Substitutions in a nanobody against thioredoxin

The surface this binder covers is a small, largely nonpolar patch of Liquorilactobacillus thioredoxin, where a loop bearing a tryptophan runs into a helix that opens with prolines. The patch includes the cysteine-containing motif with which thioredoxins reduce disulfides. The binder is a nanobody of 117 residues, numbered sequentially along its chain. Nothing here has been made or tested: structures and binding outcomes alike are computed.

Target sequence: MSKVKEISDTNFQEEISQGVNLIDFNAVWCPPCQMMKPILAHLSENPEFATVGFKSLDVDHSPAIAQQLQIQGIPTFILTKDGKIVDRITGFIPEPALAQRIKQYL

Starting nanobody: QVQLQESGGGLVQAGGSLRLSCKASGIIFSSYIMTWYRQAPGKERELVALIDTSGIPNTVDSVKGRFTISRDNVQNTVYLEMNNLKPEDTAVYYCNAANLRLRIQYWGQGTQVTVSS

Predicted complex (target, then binder):
């Protein structure tokens, strides 16, 4: 069962405050964003990443954080560790490559 | 005026092959992500495959190994080569062109693919 949590401008800071988090900045109509959804769901169910917070933020409904972080293309994946941004990936990324990026911060 | 015209659909027996084409006009084709969607009767439209502006293709798991998307930026055409077709592949297939920076997308009118058992 997918463990990807939908977040917004109102709770972003709280959601990233502790641990390692992967945040998918996306839009519903965006084709590569649509293709990333099952990839993120699959990763969120992988026991190797049980301590990772998988989050989704819709940039059309939560534009403030996207503007603050200068998100210029979608999808964009932001990795945080204890409230600090540690990595940024723009565009579609295959599951094995995304998994390897997440591992670097565990 | 932007137009996306799909072609190549038809009736085919299970195990057979078809090649769909979508010719684009009225856009700078190389700057658009090209995507094939399909919609079976009574179901929601679903993404099947996309190819980005750098020519990197991606397909969904249900058609992986059977469908191949490609693009020809000289002919302004995207293709979907469909092999080992199954009755569950029966649907109207739609071409989509999206420019994410401009937040613009266009749809074709669709082409019917029917796979008989």
């Amino acid at each position: 069962m997918s463990k990807v949590k939908e977040i917004s401008d109102t709770n972003f800071q709280e959601e990233i405050s502790q641990g390692v988090n992967l945040i998918d900045f996306n839009a519903v109509w965006c084709p590569p964003c649509q293709m990333m959804k099952p990839i993120l769901a699959h990763l969120s169910e992988n026991p190797e990443f049980a301590t990772v917070g998988f989050k989704s933020l819709d940039v059309d409904h939560s534009p403030a954080i996207a503007q603050q972080l200068q998100i210029q293309g979608i999808p964009t994946f932001i990795l945080t560790k204890d409230g600090k941004i540690v990595d940024r990936i723009t565009g579609f990324i295959p599951e094995p490559a995304l998994a390897q990026r997440i591992k670097q911060y565990l | 005026q932007v137009q996306l015209q799909e072609s190549g659909g038809g009736l085919v027996q299970a195990g057979g092959s078809l090649r769909l084409s979508c010719k684009a006009s009225g856009i700078i084709f190389s700057s658009y992500i090209m995507t094939w969607y399909r919609q079976a009767p009574g179901k929601e439209r679903e993404l099947v495959a996309l190819i980005d502006t750098s020519g990197i293709p991606n397909t969904v798991d249900s058609v992986k190994g059977r469908f191949t998307i490609s693009r020809d930026n000289v002919q302004n055409t995207v293709y979907l080569e469909m092999n080992n077709l199954k009755p569950e592949d029966t649907a109207v297939y739609y071409c989509n062109a999206a420019n994410l920076r401009l937040r613009i997308q266009y749809w074709g009118q669709g082409t019917q693919v029917t796979v008989s058992s």

In the starting model, the binder's I33 and T35 in CDR1 rest on the target's P32 and P31, respectively. Framework residue L47 also meets the target's P31, and framework Y37 hydrogen-bonds to its Q34. From CDR2, L50 covers the target's P31, P32 and M35, while N58 lies against its M35 and F92. CDR3 sits around the target's W29 and forms a salt bridge from R103 to the target's D60. Each step makes its substitutions in the best design so far and is compared with that design.

Step 1. True or false: I33W + T59I + Q105Y changes binding to the target very little. Result: False; predicted binding deteriorates sharply. Originally the binder's I33 rests on the target's P32, Q105 in CDR3 lies against the target's W29, and T59 in CDR2 only grazes the target's M35. The variant has no reliable placement, so its contacts are unknown. Two large rings may crowd a close fit, and the starting design stays.

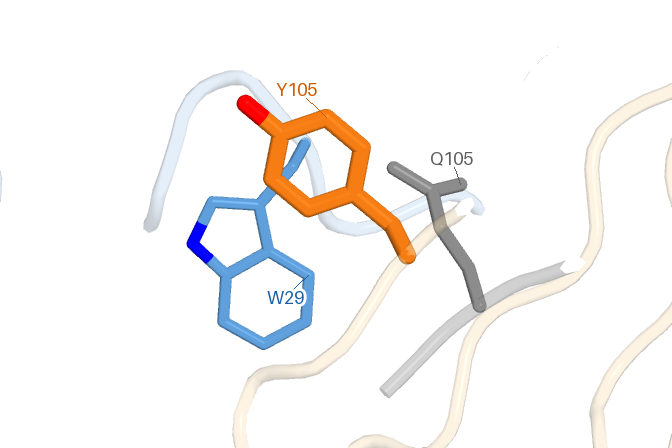
Q105Y beside the target's W29, with the old side chain gray, the new one orange and target residues blue. The close-ups each come from a single predicted structure, whose polar contacts are dashed; a bond that most other predictions lack is treated as absent in the text.

Step 2. Could A98F + L100Y + Q105M weaken the interaction with the target? Result: Unlikely; it is predicted to strengthen it. All three positions lie in CDR3. Where A98 reaches only the target's P31, F98 spreads over its W29, C30, P31, P32 and I74. L100 lies on the target's W29, C30 and P32, but Y100 moves to its V59, Q72, G73 and I74. M105 keeps Q105's contact with the target's W29 and adds its P31. The likely gain is more buried nonpolar surface, with phenylalanine taking over the leucine's ground and tyrosine covering a neighboring loop. The three share the credit and are carried forward together.

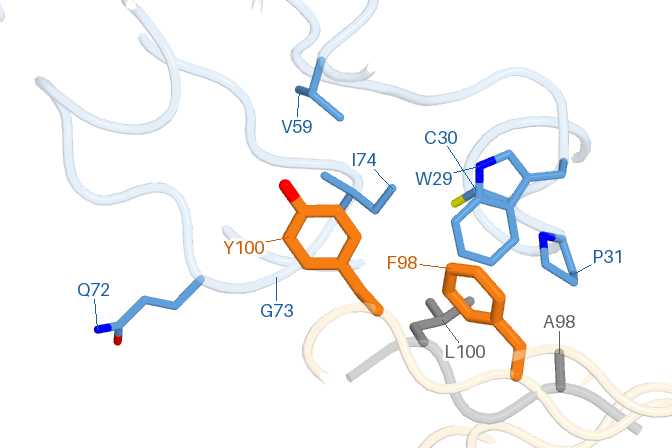
L100Y and A98F among the target's W29, C30, P31, V59 and Q72 to I74.

Step 3. Does F98I + Y100R make this binder stickier to the target? Result: No, it is predicted to be far less sticky. The binder gives up both the ring over the target's W29 to P32 and the ring along its Q72 to I74, and no dependable complex emerges. Branched isoleucine and charged arginine are probably poor substitutes for broad, flat surfaces. The step 2 design stands.

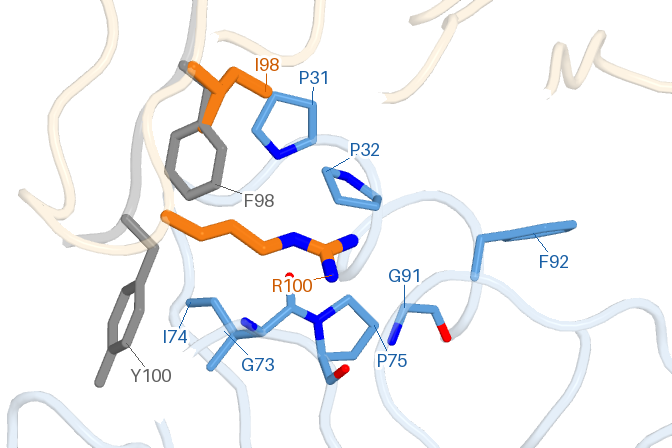
Y100R and F98I, laid onto the earlier design's pose, near the target's P31, P32, G73, I74 and F92.

Step 4. Would the F98Q + Y100I variant hurt the binder's grip on the target? Result: Yes, it would greatly weaken predicted binding. The nanobody now sits differently. Its Q98 leaves the target's W29 to P32, touching G73 and hydrogen-bonding to the backbone of I74 instead. Its I100 retains only the target's V59 and Q72. The new hydrogen bond apparently cannot repay the lost ring packing, and the variant is dropped.

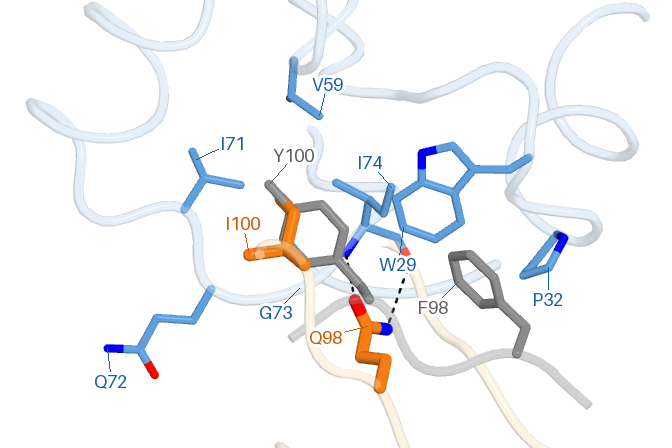
Y100I and F98Q with the target's W29, P32, V59 and I71 to I74.

Step 5. True or false: F98S + R101Q + R103K, all in CDR3, changes binding very little. Result: False; binding is expected to deteriorate greatly. Beforehand, the binder's R101 just brushes the target's Q72, and R103 pairs with the target's D60. Afterward the complex is too uncertain to read. Lysine keeps the positive charge, so the likelier cost is small, polar serine vacating the patch that F98 covers, though neither arginine change is excluded.

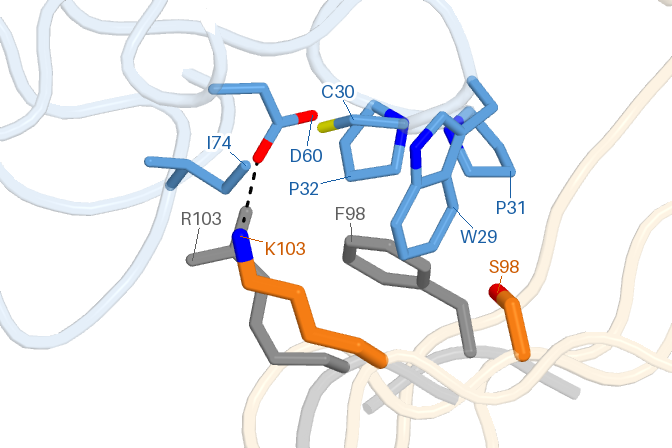
F98S and R103K with the target's W29 to P32, D60 and I74.

Step 6. Could L50P + T59W + Y100F weaken the interaction? Result: Yes, it likely weakens it severely, with no trustworthy binding position found. The binder's L50 normally covers the target's P32 and M35, and proline there could distort the strand leading into CDR2. Tryptophan adds bulk where T59 hardly meets the target's M35. With such company, Y100F cannot tell us whether the tyrosine hydroxyl matters.

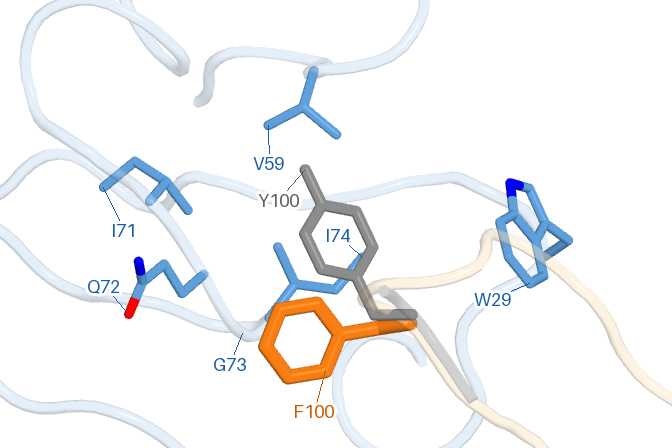
Y100F, laid onto the earlier design's pose, beside the target's W29, V59 and I71 to I74.

Step 7. Does L50I + Y100V + M105F make the binder stickier? Result: No, much less sticky, by prediction. The original side chains meet the target at P32 and M35 (binder L50), V59 and Q72 to I74 (binder Y100), and W29 and P31 (binder M105). The variant cannot be placed with any certainty. All the replacements are hydrophobic, which suggests that shape matters too: valine, for one, lacks tyrosine's reach.

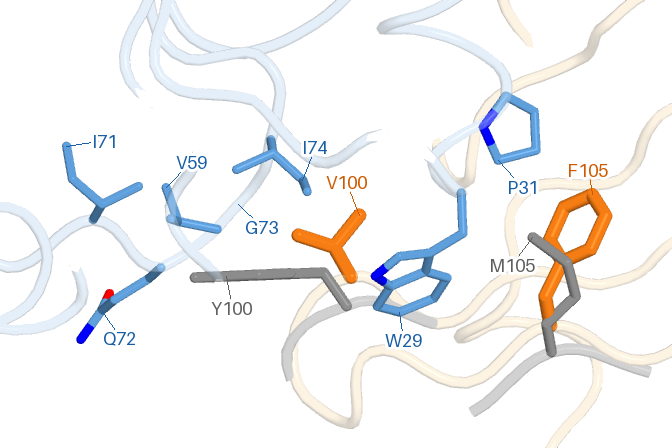
M105F and Y100V, laid onto the earlier design's pose, near the target's W29, P31, V59 and I71 to I74.

Step 8. Would T35S + F98D + I104L hurt the binder's grip? Result: Yes, the modelled grip is far weaker, and its geometry is unresolved. Two changes are mild: the binder's T35 rests on the target's P31, and I104 in CDR3 only skims the target's W29. Aspartate at binder position 98, however, would put a charge against the target's tryptophan and prolines, plausibly a heavy cost. The step 2 design remains in place.

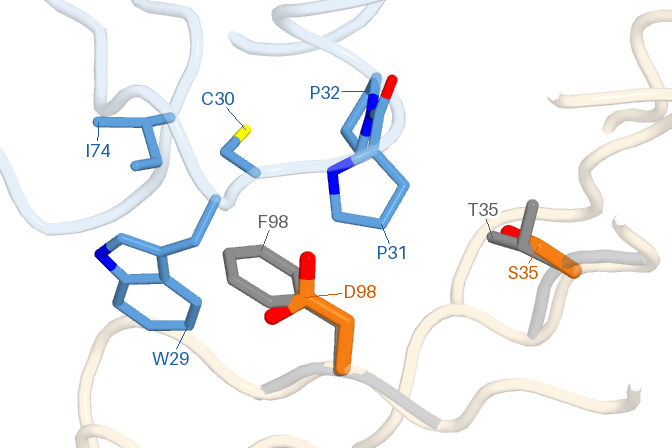
F98D and T35S, laid onto the earlier design's pose, with the target's W29 to P32 and I74.

Step 9. True or false: Y100L + M105S changes binding very little. Result: False; computed binding falls steeply, and no credible arrangement remains. Leucine is the starting residue at binder position 100, but F98 now occupies its former place on the target's W29, C30 and P32, and it may not replace tyrosine along the target's Q72 to I74. Serine also removes methionine's nonpolar reach toward the target's W29 and P31.

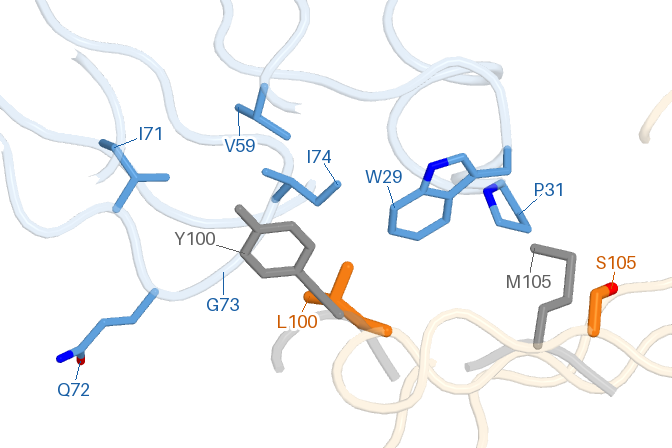
Y100L and M105S with the target's W29, P31, V59 and I71 to I74.

Step 10. Could T35A + I104K weaken the interaction? Result: Unlikely; it should strengthen it, according to the prediction. The binder's A35 touches the target's P31 more lightly than T35 does, and K104, like I104, only grazes the target's W29. The gains appear elsewhere: the binder's Y37 now presses on the target's P31 and Q34, and L50 reaches its P31. A smaller residue 35 may let these neighbors settle closer, but the lysine's share cannot be separated. Both substitutions join the best design so far.

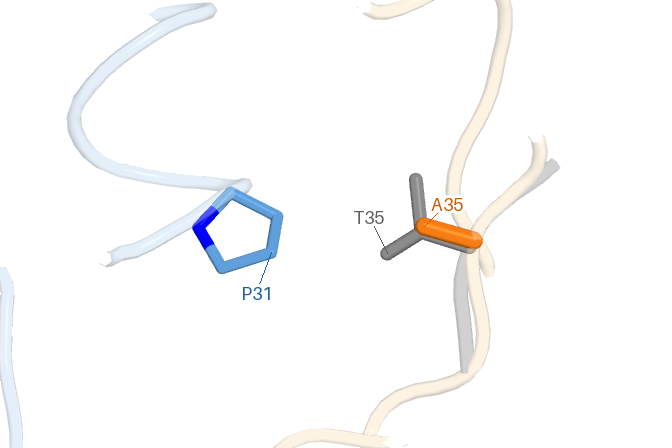
T35A next to the target's P31.

Step 11. Does N58I + Y100T + M105N make the binder stickier? Result: No, it is expected to be much less sticky. Isoleucine might seem to suit the target's M35 and F92, where the binder's N58 sits. But threonine shortens the side chain along the target's Q72 to I74, and asparagine puts a polar group where M105 meets the target's W29. With no convincing complex, these effects cannot be untangled, and the step 10 design stays.

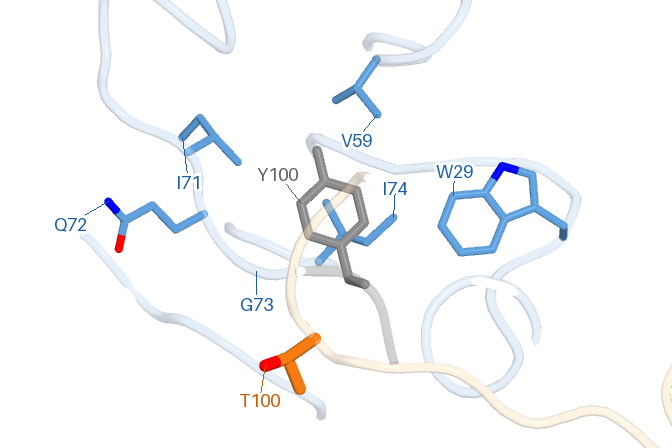
Y100T with the target's W29, V59 and I71 to I74.

Step 12. Would N58L + Y100L hurt the binder's grip? Result: Yes, predicted binding would suffer badly. Again the binder's contacts with the target's M35 and F92, and with its V59 and Q72 to I74, give way to an uncertain placement. Y100L now fares poorly with a different partner than in step 9, which points toward the missing tyrosine without proving it responsible.

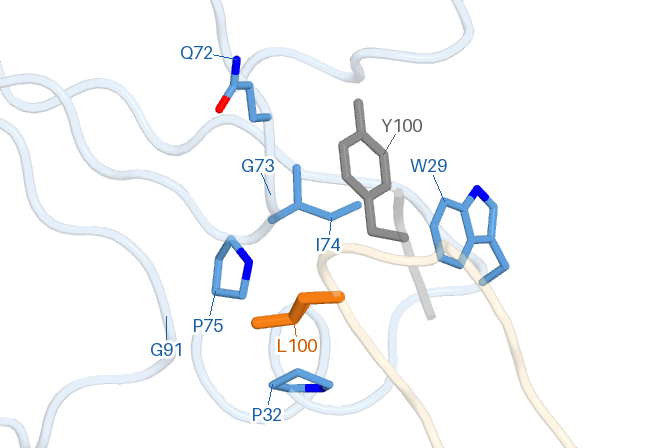
Y100L near the target's W29, P32, Q72 to P75 and G91.

Step 13. True or false: I33K + L50M + Y100H changes binding very little. Result: False; modelled binding deteriorates markedly, leaving no dependable fit. Lysine brings a charge to where the binder's I33 meets the target's P32, and flexible methionine replaces L50 over the target's P31, P32 and M35. Histidine keeps a ring at binder position 100, though a smaller, more polar one. Any of these could contribute.

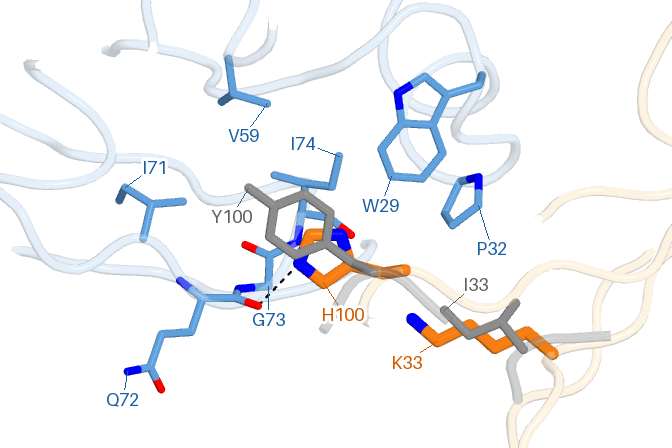
Y100H and I33K with the target's W29, P32, V59 and I71 to I74.

Step 14. Could F98L + Y100Q weaken the interaction? Result: Yes, a large weakening is predicted, and where the variant sits is unclear. In the best design so far, F98 spans the target's W29, C30, P31 and I74, with Y100 alongside. Leucine keeps the nonpolar character and glutamine some of the length, yet neither offers a flat face. As in steps 3 and 4, losing both rings seems costly.

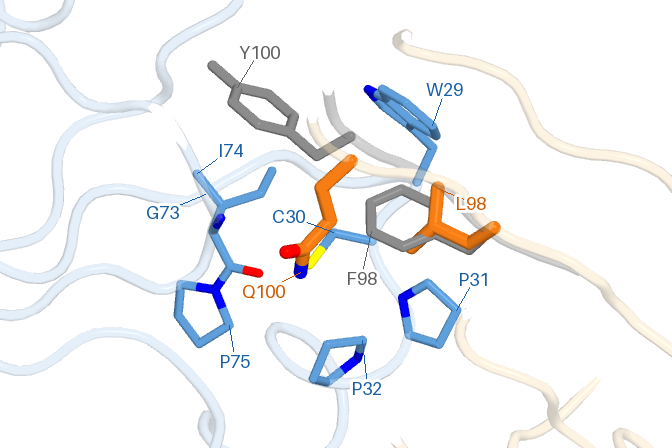
Y100Q and F98L, laid onto the earlier design's pose, near the target's W29 to P32 and G73 to P75.

Step 15. Does I33V + Y100E make the binder stickier? Result: No, far less sticky in the computation, which settles on no firm arrangement. Valine only trims the binder side chain resting on the target's P32. Glutamate is the more suspect change, since none of tyrosine's partners on the target, V59 and Q72 to I74, offers a positive charge to balance it.

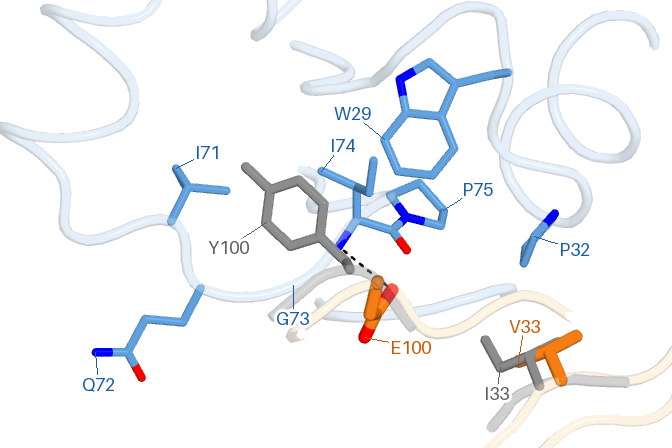
Y100E and I33V with the target's W29, P32 and I71 to P75.

Step 16. Would L50F + Y100N hurt the binder's grip? Result: Yes, a much weaker grip is predicted. The binder's F50 keeps leucine's contacts with the target's P31, P32 and M35 and adds its F92. N100 stays on the target's G73 and I74 and hydrogen-bonds to the I74 backbone, but loses V59 and Q72. The binder's F98 also slips off the target's I74. As in step 4, a backbone hydrogen bond does not seem to make up for lost packing.

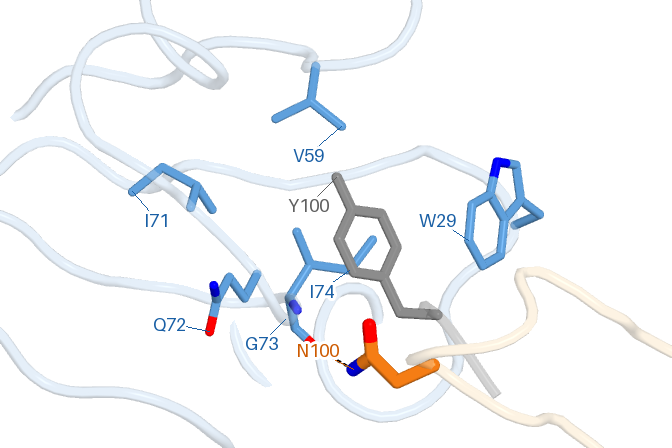
Y100N with the target's W29, V59 and I71 to I74.

Step 17. True or false: F98W + R101P changes binding very little. Result: False; predicted binding deteriorates greatly. The binder's W98 still meets the target's C30, P31 and I74, but trades its W29 for P32. P101 loses arginine's faint touch on the target's Q72, and the binder's Y37 comes off the target's P31. The larger ring may push the partners apart, or proline may reshape CDR3. The variant is not kept.

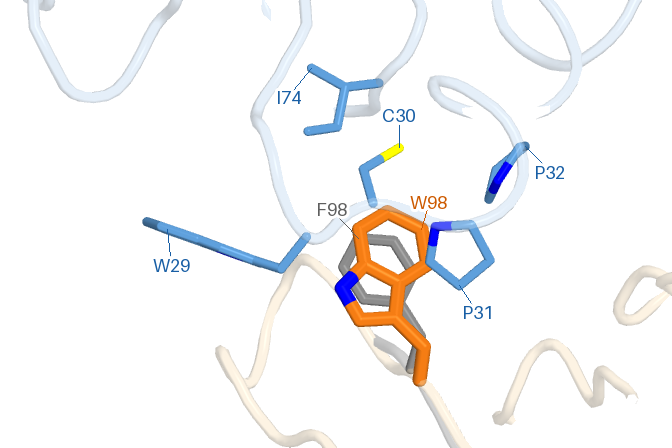
F98W among the target's W29 to P32 and I74.

The best design overall comes from step 10. It carries T35A + A98F + L100Y + I104K + Q105M and is predicted, with a confidently modelled interface, to bind better than the starting nanobody.

Final sequence: QVQLQESGGGLVQAGGSLRLSCKASGIIFSSYIMAWYRQAPGKERELVALIDTSGIPNTVDSVKGRFTISRDNVQNTVYLEMNNLKPEDTAVYYCNAFNYRLRKMYWGQGTQVTVSS

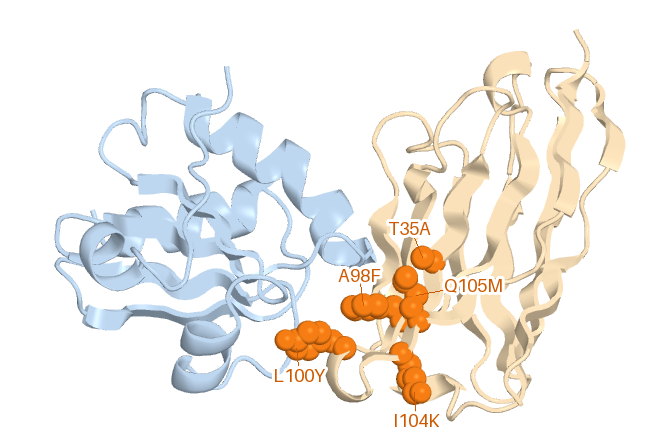
The final complex, with the target pale blue, the binder pale orange and side chains that differ from the start as orange spheres.

What does this target want from a binder? The predictions favor a pair of aromatic rings in CDR3: phenylalanine at 98 over the target's W29, C30, P31 and I74, and tyrosine at 100 along its V59 and Q72 to I74. Methionine at binder position 105 adds nonpolar cover on the target's W29.

Around the target's helix, they favor keeping the binder's nonpolar I33, L47 and L50 against the target's prolines and M35. The binder's Y37 supplies a ring for the target's P31 and a hydrogen bond to its Q34, while N58 lies on its M35 and F92. A small alanine at binder position 35 is favored together with lysine at 104.

The predictions argue against charged, small polar or aliphatic replacements for either CDR3 ring, and against exchanging ring packing for a lone backbone hydrogen bond. Even other aromatics fare poorly in the combinations tried. Because every step changes several positions, these preferences are inferences from combinations, with the most consistent support for keeping F98 and Y100 together.